Design review of a minibinder against a Planococcaceae cAMP-binding domain

The target was the cAMP-binding domain of CRP, or of a regulatory subunit of cAMP-dependent protein kinases, from Planococcaceae.

Target sequence: MNLTKIQTYIENHELQMLLPHIESIQLKTYDAGEVILSEGHQIDGLYLLVNGRCRVATTEITGKSLLLRFCSPFSILGDIECFQNVPIQSEVHAEEPCTFLFIPINCYKQSLSLKPEFLQLLLKELAYKLQTCTTASRVNLLASAETRFASYLCTVKTDHLFAKQLVTHNMEQIASLIGTTPRHLNRVIQKFQEKGILQKTRHQLIITDWSSVEKLSEGIRYE

Starting binder sequence: HDYEKDQEKLLANLEDDLDDFLDDPDNASLSKKFKKRIRKEYQKHLKFARRALTALMSLPGDTEELFNELMDIVRDIMKDTLAYIKEKAHQ

Structure prediction before any mutation:
Amino acid sequence: MNLTKIQTYIENHELQMLLPHIESIQLKTYDAGEVILSEGHQIDGLYLLVNGRCRVATTEITGKSLLLRFCSPFSILGDIECFQNVPIQSEVHAEEPCTFLFIPINCYKQSLSLKPEFLQLLLKELAYKLQTCTTASRVNLLASAETRFASYLCTVKTDHLFAKQLVTHNMEQIASLIGTTPRHLNRVIQKFQEKGILQKTRHQLIITDWSSVEKLSEGIRYE
Amino acid sequence: HDYEKDQEKLLANLEDDLDDFLDDPDNASLSKKFKKRIRKEYQKHLKFARRALTALMSLPGDTEELFNELMDIVRDIMKDTLAYIKEKAHQ
Repeated sequence: MNLTKIQTYIENHELQMLLPHIESIQLKTYDAGEVILSEGHQIDGLYLLVNGRCRVATTEITGKSLLLRFCSPFSILGDIECFQNVPIQSEVHAEEPCTFLFIPINCYKQSLSLKPEFLQLLLKELAYKLQTCTTASRVNLLASAETRFASYLCTVKTDHLFAKQLVTHNMEQIASLIGTTPRHLNRVIQKFQEKGILQKTRHQLIITDWSSVEKLSEGIRYE
Repeated sequence: HDYEKDQEKLLANLEDDLDDFLDDPDNASLSKKFKKRIRKEYQKHLKFARRALTALMSLPGDTEELFNELMDIVRDIMKDTLAYIKEKAHQ
């Protein structure tokens, strides 16, 4: 039953301050590739990521998409938009199947925003988001494009399904995340192919030598 | 208390620190392209910091202590970021 699942997620993530409001909390699930939040739309509440991984991107003034980070459990989405009553500032897509605890905006504004335990959780999340952006900038300013691409591949790797393929239609988003151009990224991919690290087909990239990718990444991750 | 003034003073001081670094004659050897990348990444963090601080002050609860703590976190993170950029800019 959904209430039992919601209660289990609350307990697993130490969110007991939510228990008095459990009947207002919804369980939202998304398949890989689904849009969770659309930039420019009105936020309807808080999204607490409790299972899966998603990615956050924003549109620059030039109209180009800039991939900001990946999010893993536990994470909060929509917090800034709810607080400031502004449109959604970032696109969020499910990278793999995702489960969220959804708190309607009225439940948040009328009750949770007054609770010290919840405010401390929000501070921790804001601090984490700030630190994550700083780490990504250090890598994008200072590491080679080959290292940055290898780090991306290791970040999005899953043991079972990812070992077989990448979908290539995301090349502009990948280039944006790792701070390069699609043309330069394509040259890095060609180098990896020449070294036998990956194979490129019309519709996918297949990583054939993960040991080399991990070495090239120098342990850097986009999380 | 005027938290908006405190916030804008912090962010302006952090941007001045970047300008001082980028405009310093000792860094004239850094390429124009690299200086532009540094500014873009640094300003991205200032933009997020502004949004986060403003969002916290929009909450109806007693947020003074949390606001001051986030201000300290922003200051420390941005100073560490600039120090790291300064250290690596000549490598």

Every structure and every change in binding described here was computed, and none was observed in an experiment.

1. The R37K variant's affinity for the target was estimated to be close to that of the starting design. Arg37, in the binder's second helix, had hydrogen-bonded to the backbone of the target's Asn140 and rested against Leu141, while lying near the like-charged target residue Arg148. Lysine kept the hydrogen bond and the Leu141 contact and was no longer close to Arg148. Easing that possible repulsion brought no evident benefit, and the starting design remained the incumbent.

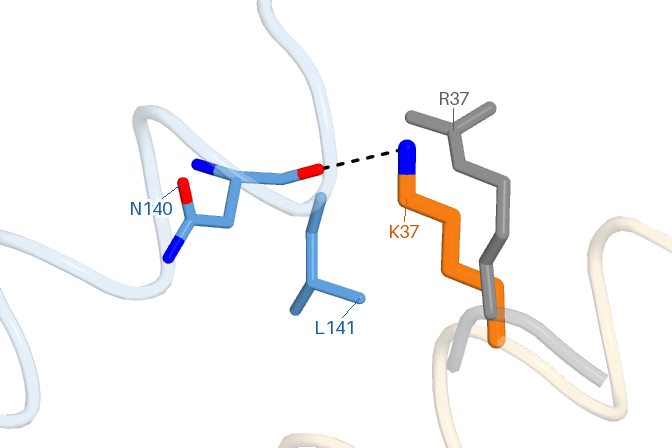
R37K beside the target's Asn140 and Leu141, with the old side chain in gray, the new one in orange and target residues in blue. In every panel, a dashed line is a polar contact in that particular model; some don't hold up in repeat predictions, and the text doesn't count them.

2. Once G61F was introduced, the predicted interaction with the target weakened. Gly61, in the loop between the binder's second and third helices, had only grazed the target's Leu114. The phenylalanine variant could not be placed reliably on the target, so its contacts were unknown. Glycine allows backbone turns that other residues disfavor, and the loop may have needed that freedom or lacked room for a ring. The swap was dropped.

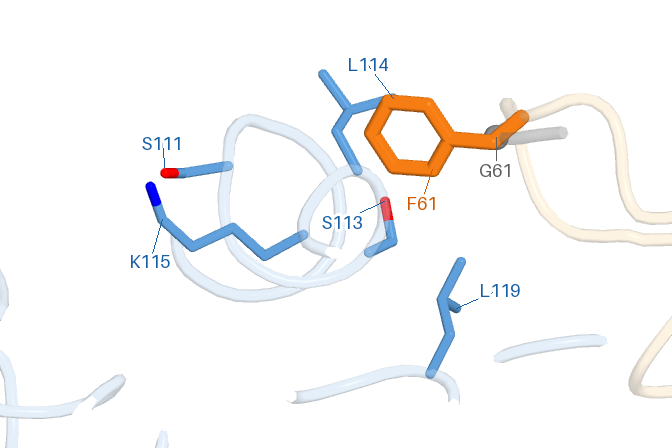
G61F laid onto the earlier design's pose, near the target's Ser113, Leu114 and Leu119.

3. Introducing V74M left predicted binding essentially intact. Val74, in the binder's third helix, had sat against the target's Leu130, and methionine did the same. Elsewhere, the binder's Phe34 settled onto the target's Leu141. The longer side chain reached no new partner, which suggested that valine already supplied the nonpolar surface this spot could use. Valine stayed.

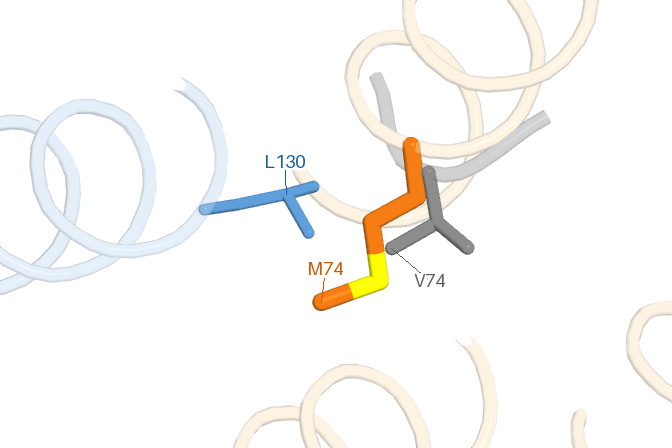
V74M next to the target's Leu130.

4. With K40Y swapped in, the binder was expected to bind much like the incumbent. Neither lysine nor tyrosine at this position in the second helix kept up any contact with the target. Trading a positive charge for an aromatic ring probably mattered little because neither was engaged in the interface. The swap was not kept.

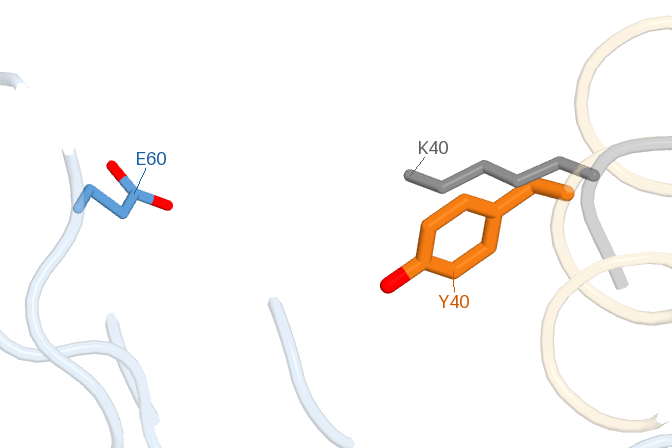
K40Y shown with the target's Glu60.

5. According to the structural model, A55M left binding about where it was. Ala55, in the binder's second helix, had nestled against the target's Ile80, Phe83 and Gln84. Methionine retained Ile80 and Phe83, gave up Gln84 and reached Leu126. This largely hydrophobic patch evidently had room for a longer, flexible side chain, but the exchange of partners yielded no clear gain. Alanine was retained.

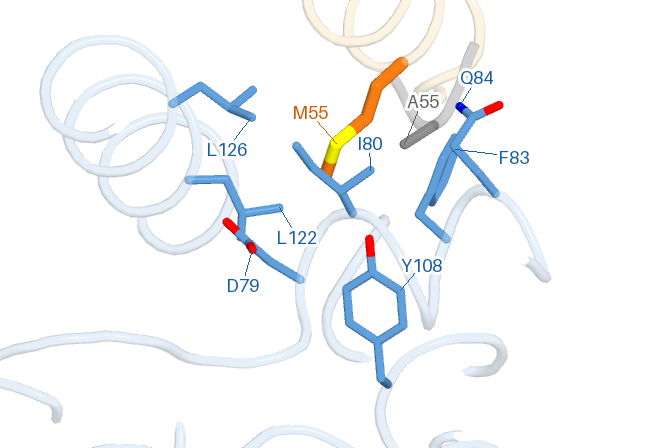
A55M among the target's Ile80, Phe83, Gln84 and Leu126.

6. The R51P variant's affinity was estimated to be lower than the incumbent's. The binder's Arg51 had only brushed the target's Ile80, Gln84 and Gln89, and with proline there was no dependable bound structure. Proline lacks the backbone hydrogen that a helix uses for its internal bonding. Distortion of the second helix, which carried much of the interface, was therefore a likelier cause than the loss of those light contacts. The variant was set aside.

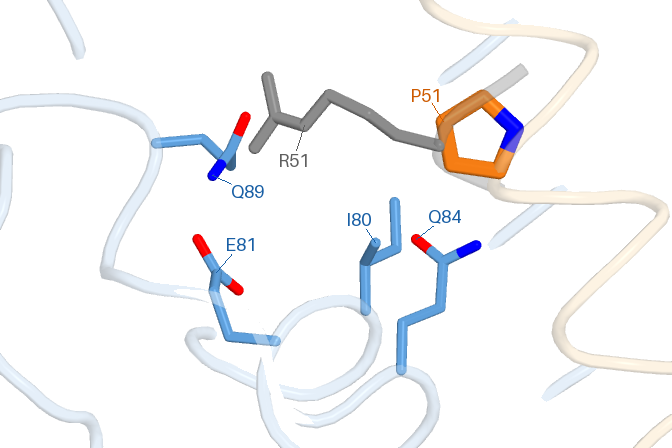
R51P near the target's Ile80, Gln84 and Gln89.

7. Once A49L was introduced, the modelled interaction became weaker. Ala49, in the binder's second helix, had been in marginal contact with the target's Leu130. A larger hydrophobic residue could in principle have improved that contact, but the leucine variant gave no trustworthy arrangement of the complex. Its particular shape may have fitted poorly, though there were no contacts from which to confirm this. The incumbent stood.

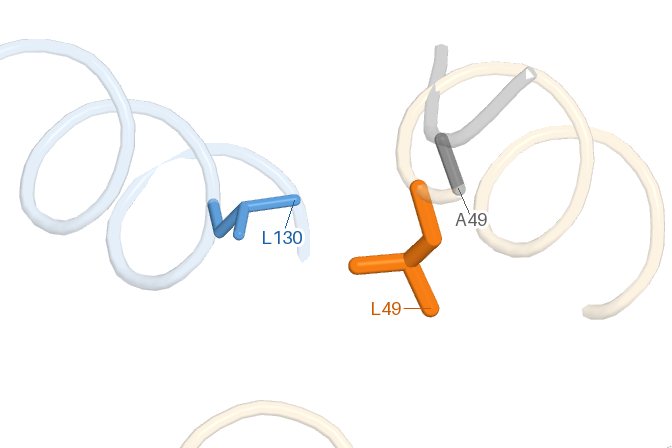
A49L facing the target's Leu130.

8. Introducing A49I left computed binding at roughly the incumbent's level. Isoleucine turned alanine's faint touch on the target's Leu130 into proper packing. The binder's Phe34 and Leu56 also gained contacts with the target's Leu141 and Leu126, respectively, while its Leu59 lost the target's Leu119. Since isoleucine and leucine are the same size, bulk alone could not explain the previous result, and the position of the branch may have mattered. Alanine stayed in place.

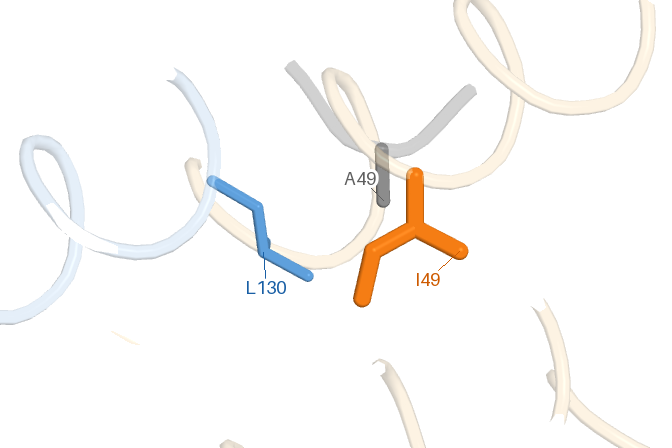
A49I facing the target's Leu130.

9. With F34A swapped in, the design became a weaker binder by prediction. Phe34, in the binder's second helix, had only skimmed the target's Leu141 in the incumbent, yet cutting it back to a methyl group left the binding mode uncertain. So light a contact did not readily explain the loss. The ring may have helped hold the binder's own helices together, or contributed more at Leu141 than the starting structure implied. Phenylalanine was kept.

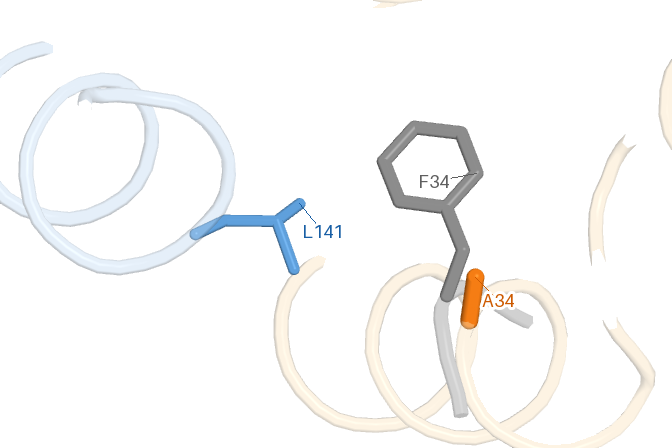
F34A beside the target's Leu141.

10. According to the structural model, D80E had no appreciable effect on binding. Asp80, in the binder's third helix, had hardly reached the target's Arg138, whereas the longer glutamate formed a salt bridge with it. Such a pair may repay little more than the cost of shedding water and immobilizing the flexible side chains involved. The swap was not carried forward.

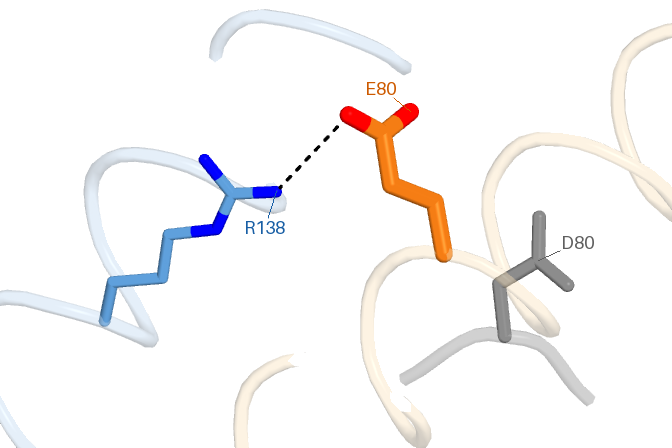
D80E and the target's Arg138.

11. The H45L variant's affinity was estimated to be far higher than the incumbent's. His45, in the binder's second helix, had lain against Cys133, Thr134 and Ser137 on a target helix and hydrogen-bonded to Ser137. Leucine covered the same residues without the hydrogen bond. The binder's Phe34 also closed onto the target's Leu141, and its Leu59 lost the target's Leu119, but both shifts had accompanied A49I without benefit. The likely source of the gain was thus position 45 itself, where a nonpolar side chain could cover the cysteine and threonine without the cost of burying histidine's polar ring. H45L became the incumbent.

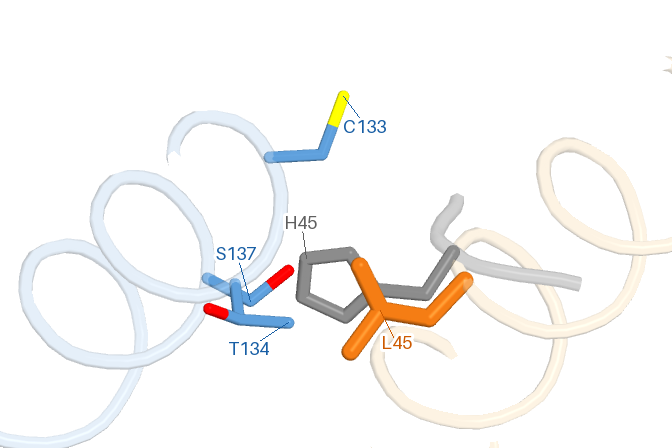
H45L against the target's Cys133, Thr134 and Ser137.

12. Once L45E was introduced into that design, the predicted interaction weakened sharply. Glutamate restored a hydrogen bond to the target's Ser137 and still met Thr134, but lost Cys133. Its neighbors shifted too: the binder's Phe34 moved from the target's Leu141 to Leu142, Arg37 switched its hydrogen bond from the target backbone at Asn140 to that at Leu141, and Glu41 stopped packing against Ser137. A new bond from the backbone of the binder's Arg51 to the target's Gln84 did not make up for this. Histidine and glutamate had both bonded to Ser137 and both fared much worse than leucine, suggesting that this site favored hydrophobic cover over polar pairing. Leu45 was retained.

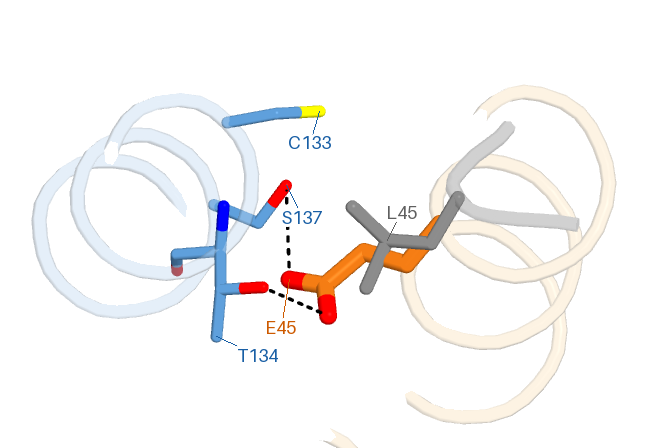
L45E against the target's Cys133, Thr134 and Ser137.

13. Introducing L70F raised predicted binding. Leu70, in the binder's third helix, had rested on the target's Leu123 alone. Phenylalanine kept that contact and extended across Leu126 and Ala127 on the same target helix. The broad ring probably filled space that leucine had left open, with the small Ala127 side chain making room for it. The design carrying H45L/L70F became the incumbent.

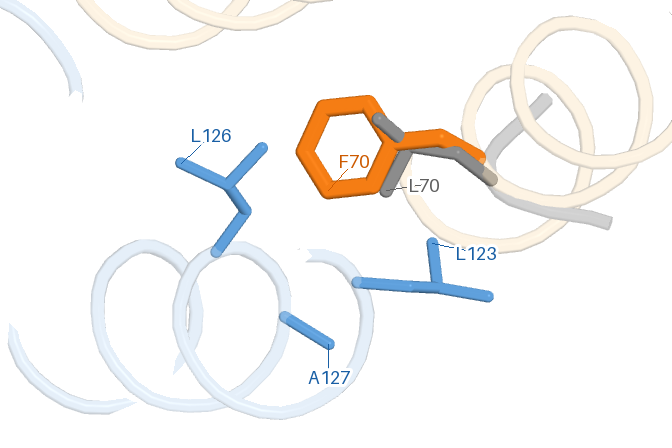
L70F alongside the target's Leu123, Leu126 and Ala127.

14. With R37Y swapped in, the design was predicted to be a much weaker binder. Tyrosine lacked arginine's hydrogen bond to the backbone of the target's Asn140 and kept only a glancing contact with Leu141, although the close approach of like charges at the target's Arg148 was gone. These differences did not establish why the loss was so large. One possibility was that a wide, rigid ring fitted badly where the flexible arginine and lysine had both been accommodated. The swap was discarded.

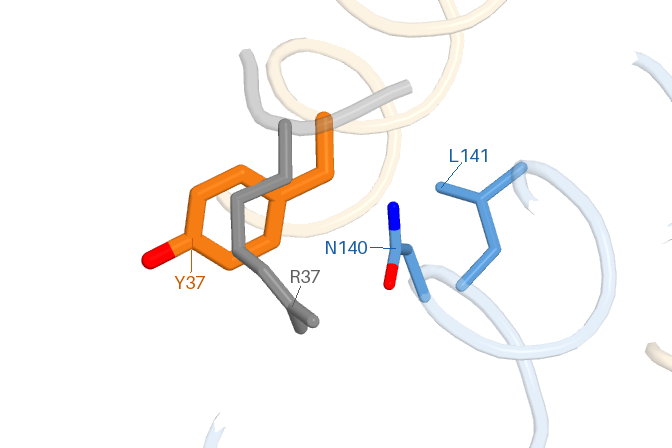
R37Y beside the target's Asn140 and Leu141.

15. According to the structural model, S58K left binding practically unaffected. In the incumbent, Ser58, near the end of the binder's second helix, made only slight contact with the target's Phe83. Lysine brushed Phe83 and Gln84, while the binder's Arg51 stopped packing against Gln84. The position appeared to lie at the rim of the interface, where a charged tip could stay in water and add little. Serine remained.

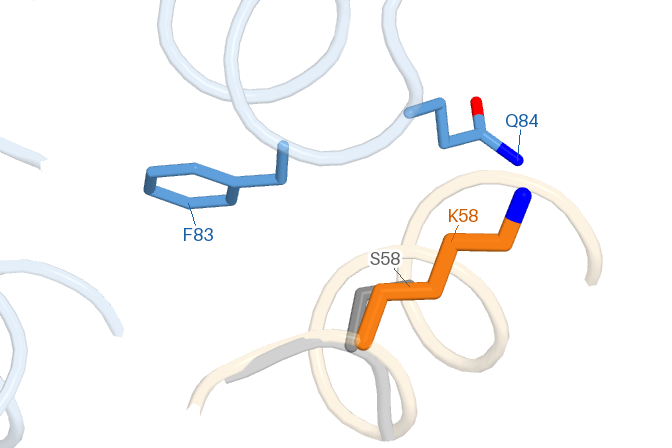
S58K near the target's Phe83 and Gln84.

16. The F34H variant's affinity was estimated to be far below the incumbent's. By this stage the binder's Phe34 sat firmly against the target's Leu141, and histidine held no lasting contact with the target. Farther along the same helix, Phe48 lost the target's Ile80 and Arg51 lost its packing on Gln84, hinting that the helix had shifted. Together with F34A, this suggested that the position needed a large hydrophobic side chain, for which a smaller, polar ring was no substitute. Phe34 stayed.

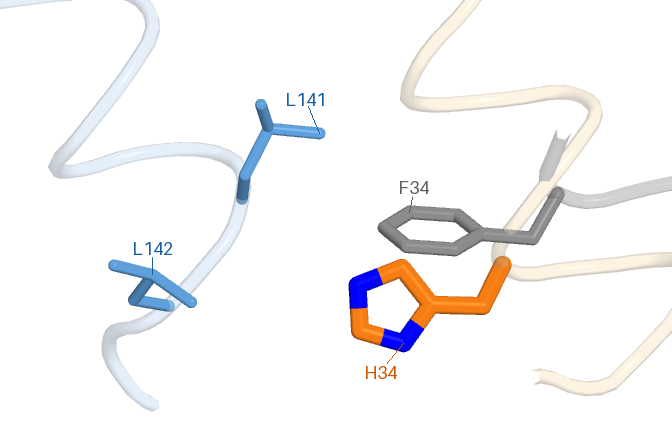
F34H near the target's Leu141 and Leu142.

17. Once L59P was introduced, the computed interaction persisted at about the same strength. Leu59, in the loop after the binder's second helix, had been touching the target's Phe83. Proline kept that contact and added Ser113 and Leu119. Nearby, the binder's Leu66 gained the target's Gln120, while its Leu56 lost the target's Leu126. Proline was probably tolerated here, unlike at position 51, because it lay beyond the helix. The incumbent was unchanged.

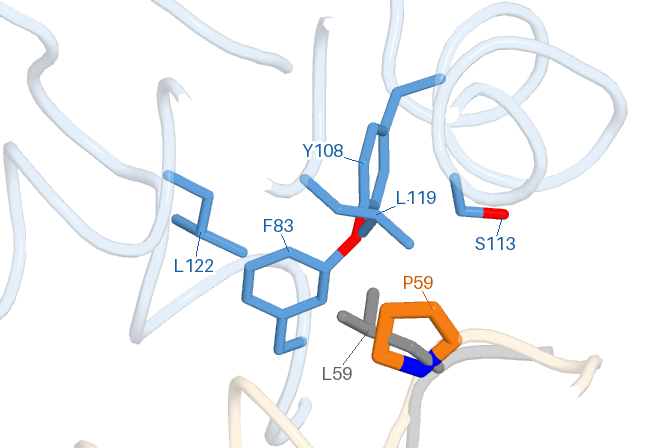
L59P among the target's Phe83, Ser113 and Leu119.

18. Introducing R37Q left predicted binding close to the incumbent's. Glutamine lost the hydrogen bond to the backbone of the target's Asn140, sat only loosely by Leu141, and brought no positive charge near Arg148. Tyrosine had shown much the same contacts with a far poorer result, so the missing hydrogen bond could not by itself account for that penalty. Position 37 seemed to accept flexible polar side chains, charged or not, and to disfavor the bulky ring. Arginine was retained.

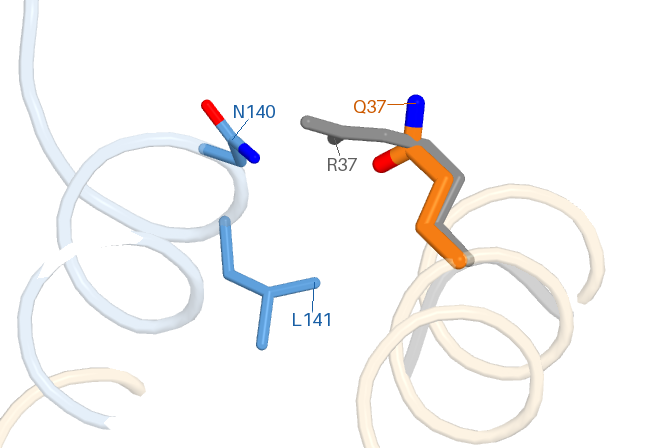
R37Q beside the target's Asn140 and Leu141.

The best design overall was H45L/L70F. It was predicted to bind far better than the starting design, and its interface was modelled with confidence.

Final binder sequence: HDYEKDQEKLLANLEDDLDDFLDDPDNASLSKKFKKRIRKEYQKLLKFARRALTALMSLPGDTEELFNEFMDIVRDIMKDTLAYIKEKAHQ

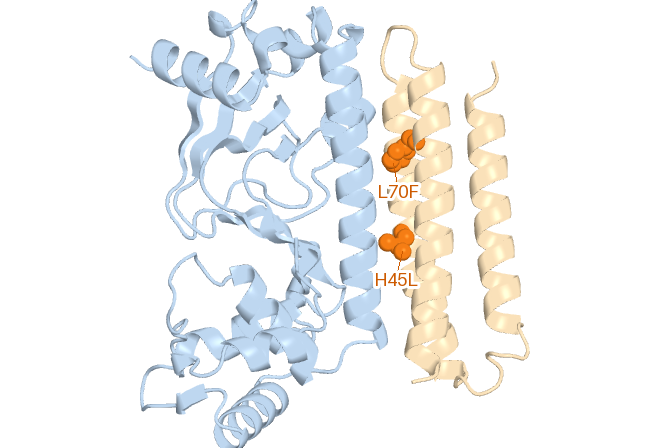
The final complex, with the target in pale blue, the binder in pale orange and the side chains changed by H45L/L70F as orange spheres.

On this target, the predictions favored hydrophobic cover along the helical surface running from Leu119 to Leu142, supplied by the binder's second and third helices. The largest gain came from leucine at binder position 45, over the target's Cys133 and Thr134, and a further gain from phenylalanine at 70, across Leu123, Leu126 and Ala127. Phenylalanine was also preferred at binder position 34, where it joined Ile38 and Ile85 around the target's Leu141. The binder's Phe48, Val74 and Ile77 surrounded the target's Leu130, while Ala55 and Leu59 met its Phe83. Polar support came from the binder's Glu41, bonded to the target's Ser137 and Asn140, and Arg51, bonded to Gln89. Of these supporting residues, Ile38, Glu41, Phe48, Ile77 and Ile85 were never varied, so their importance rested on the modelled structure alone.

The predictions argued against polar or charged residues at binder position 45, small or polar ones at 34, and tyrosine at 37, where arginine, lysine and glutamine all served. They also disfavored proline within the helix at 51, phenylalanine in place of the loop's Gly61, and leucine at 49. An added salt bridge or extra contacts at the rim brought no clear predicted benefit. What the predictions rewarded was a well-fitted nonpolar side chain at a position already pressed against the target's long helical face.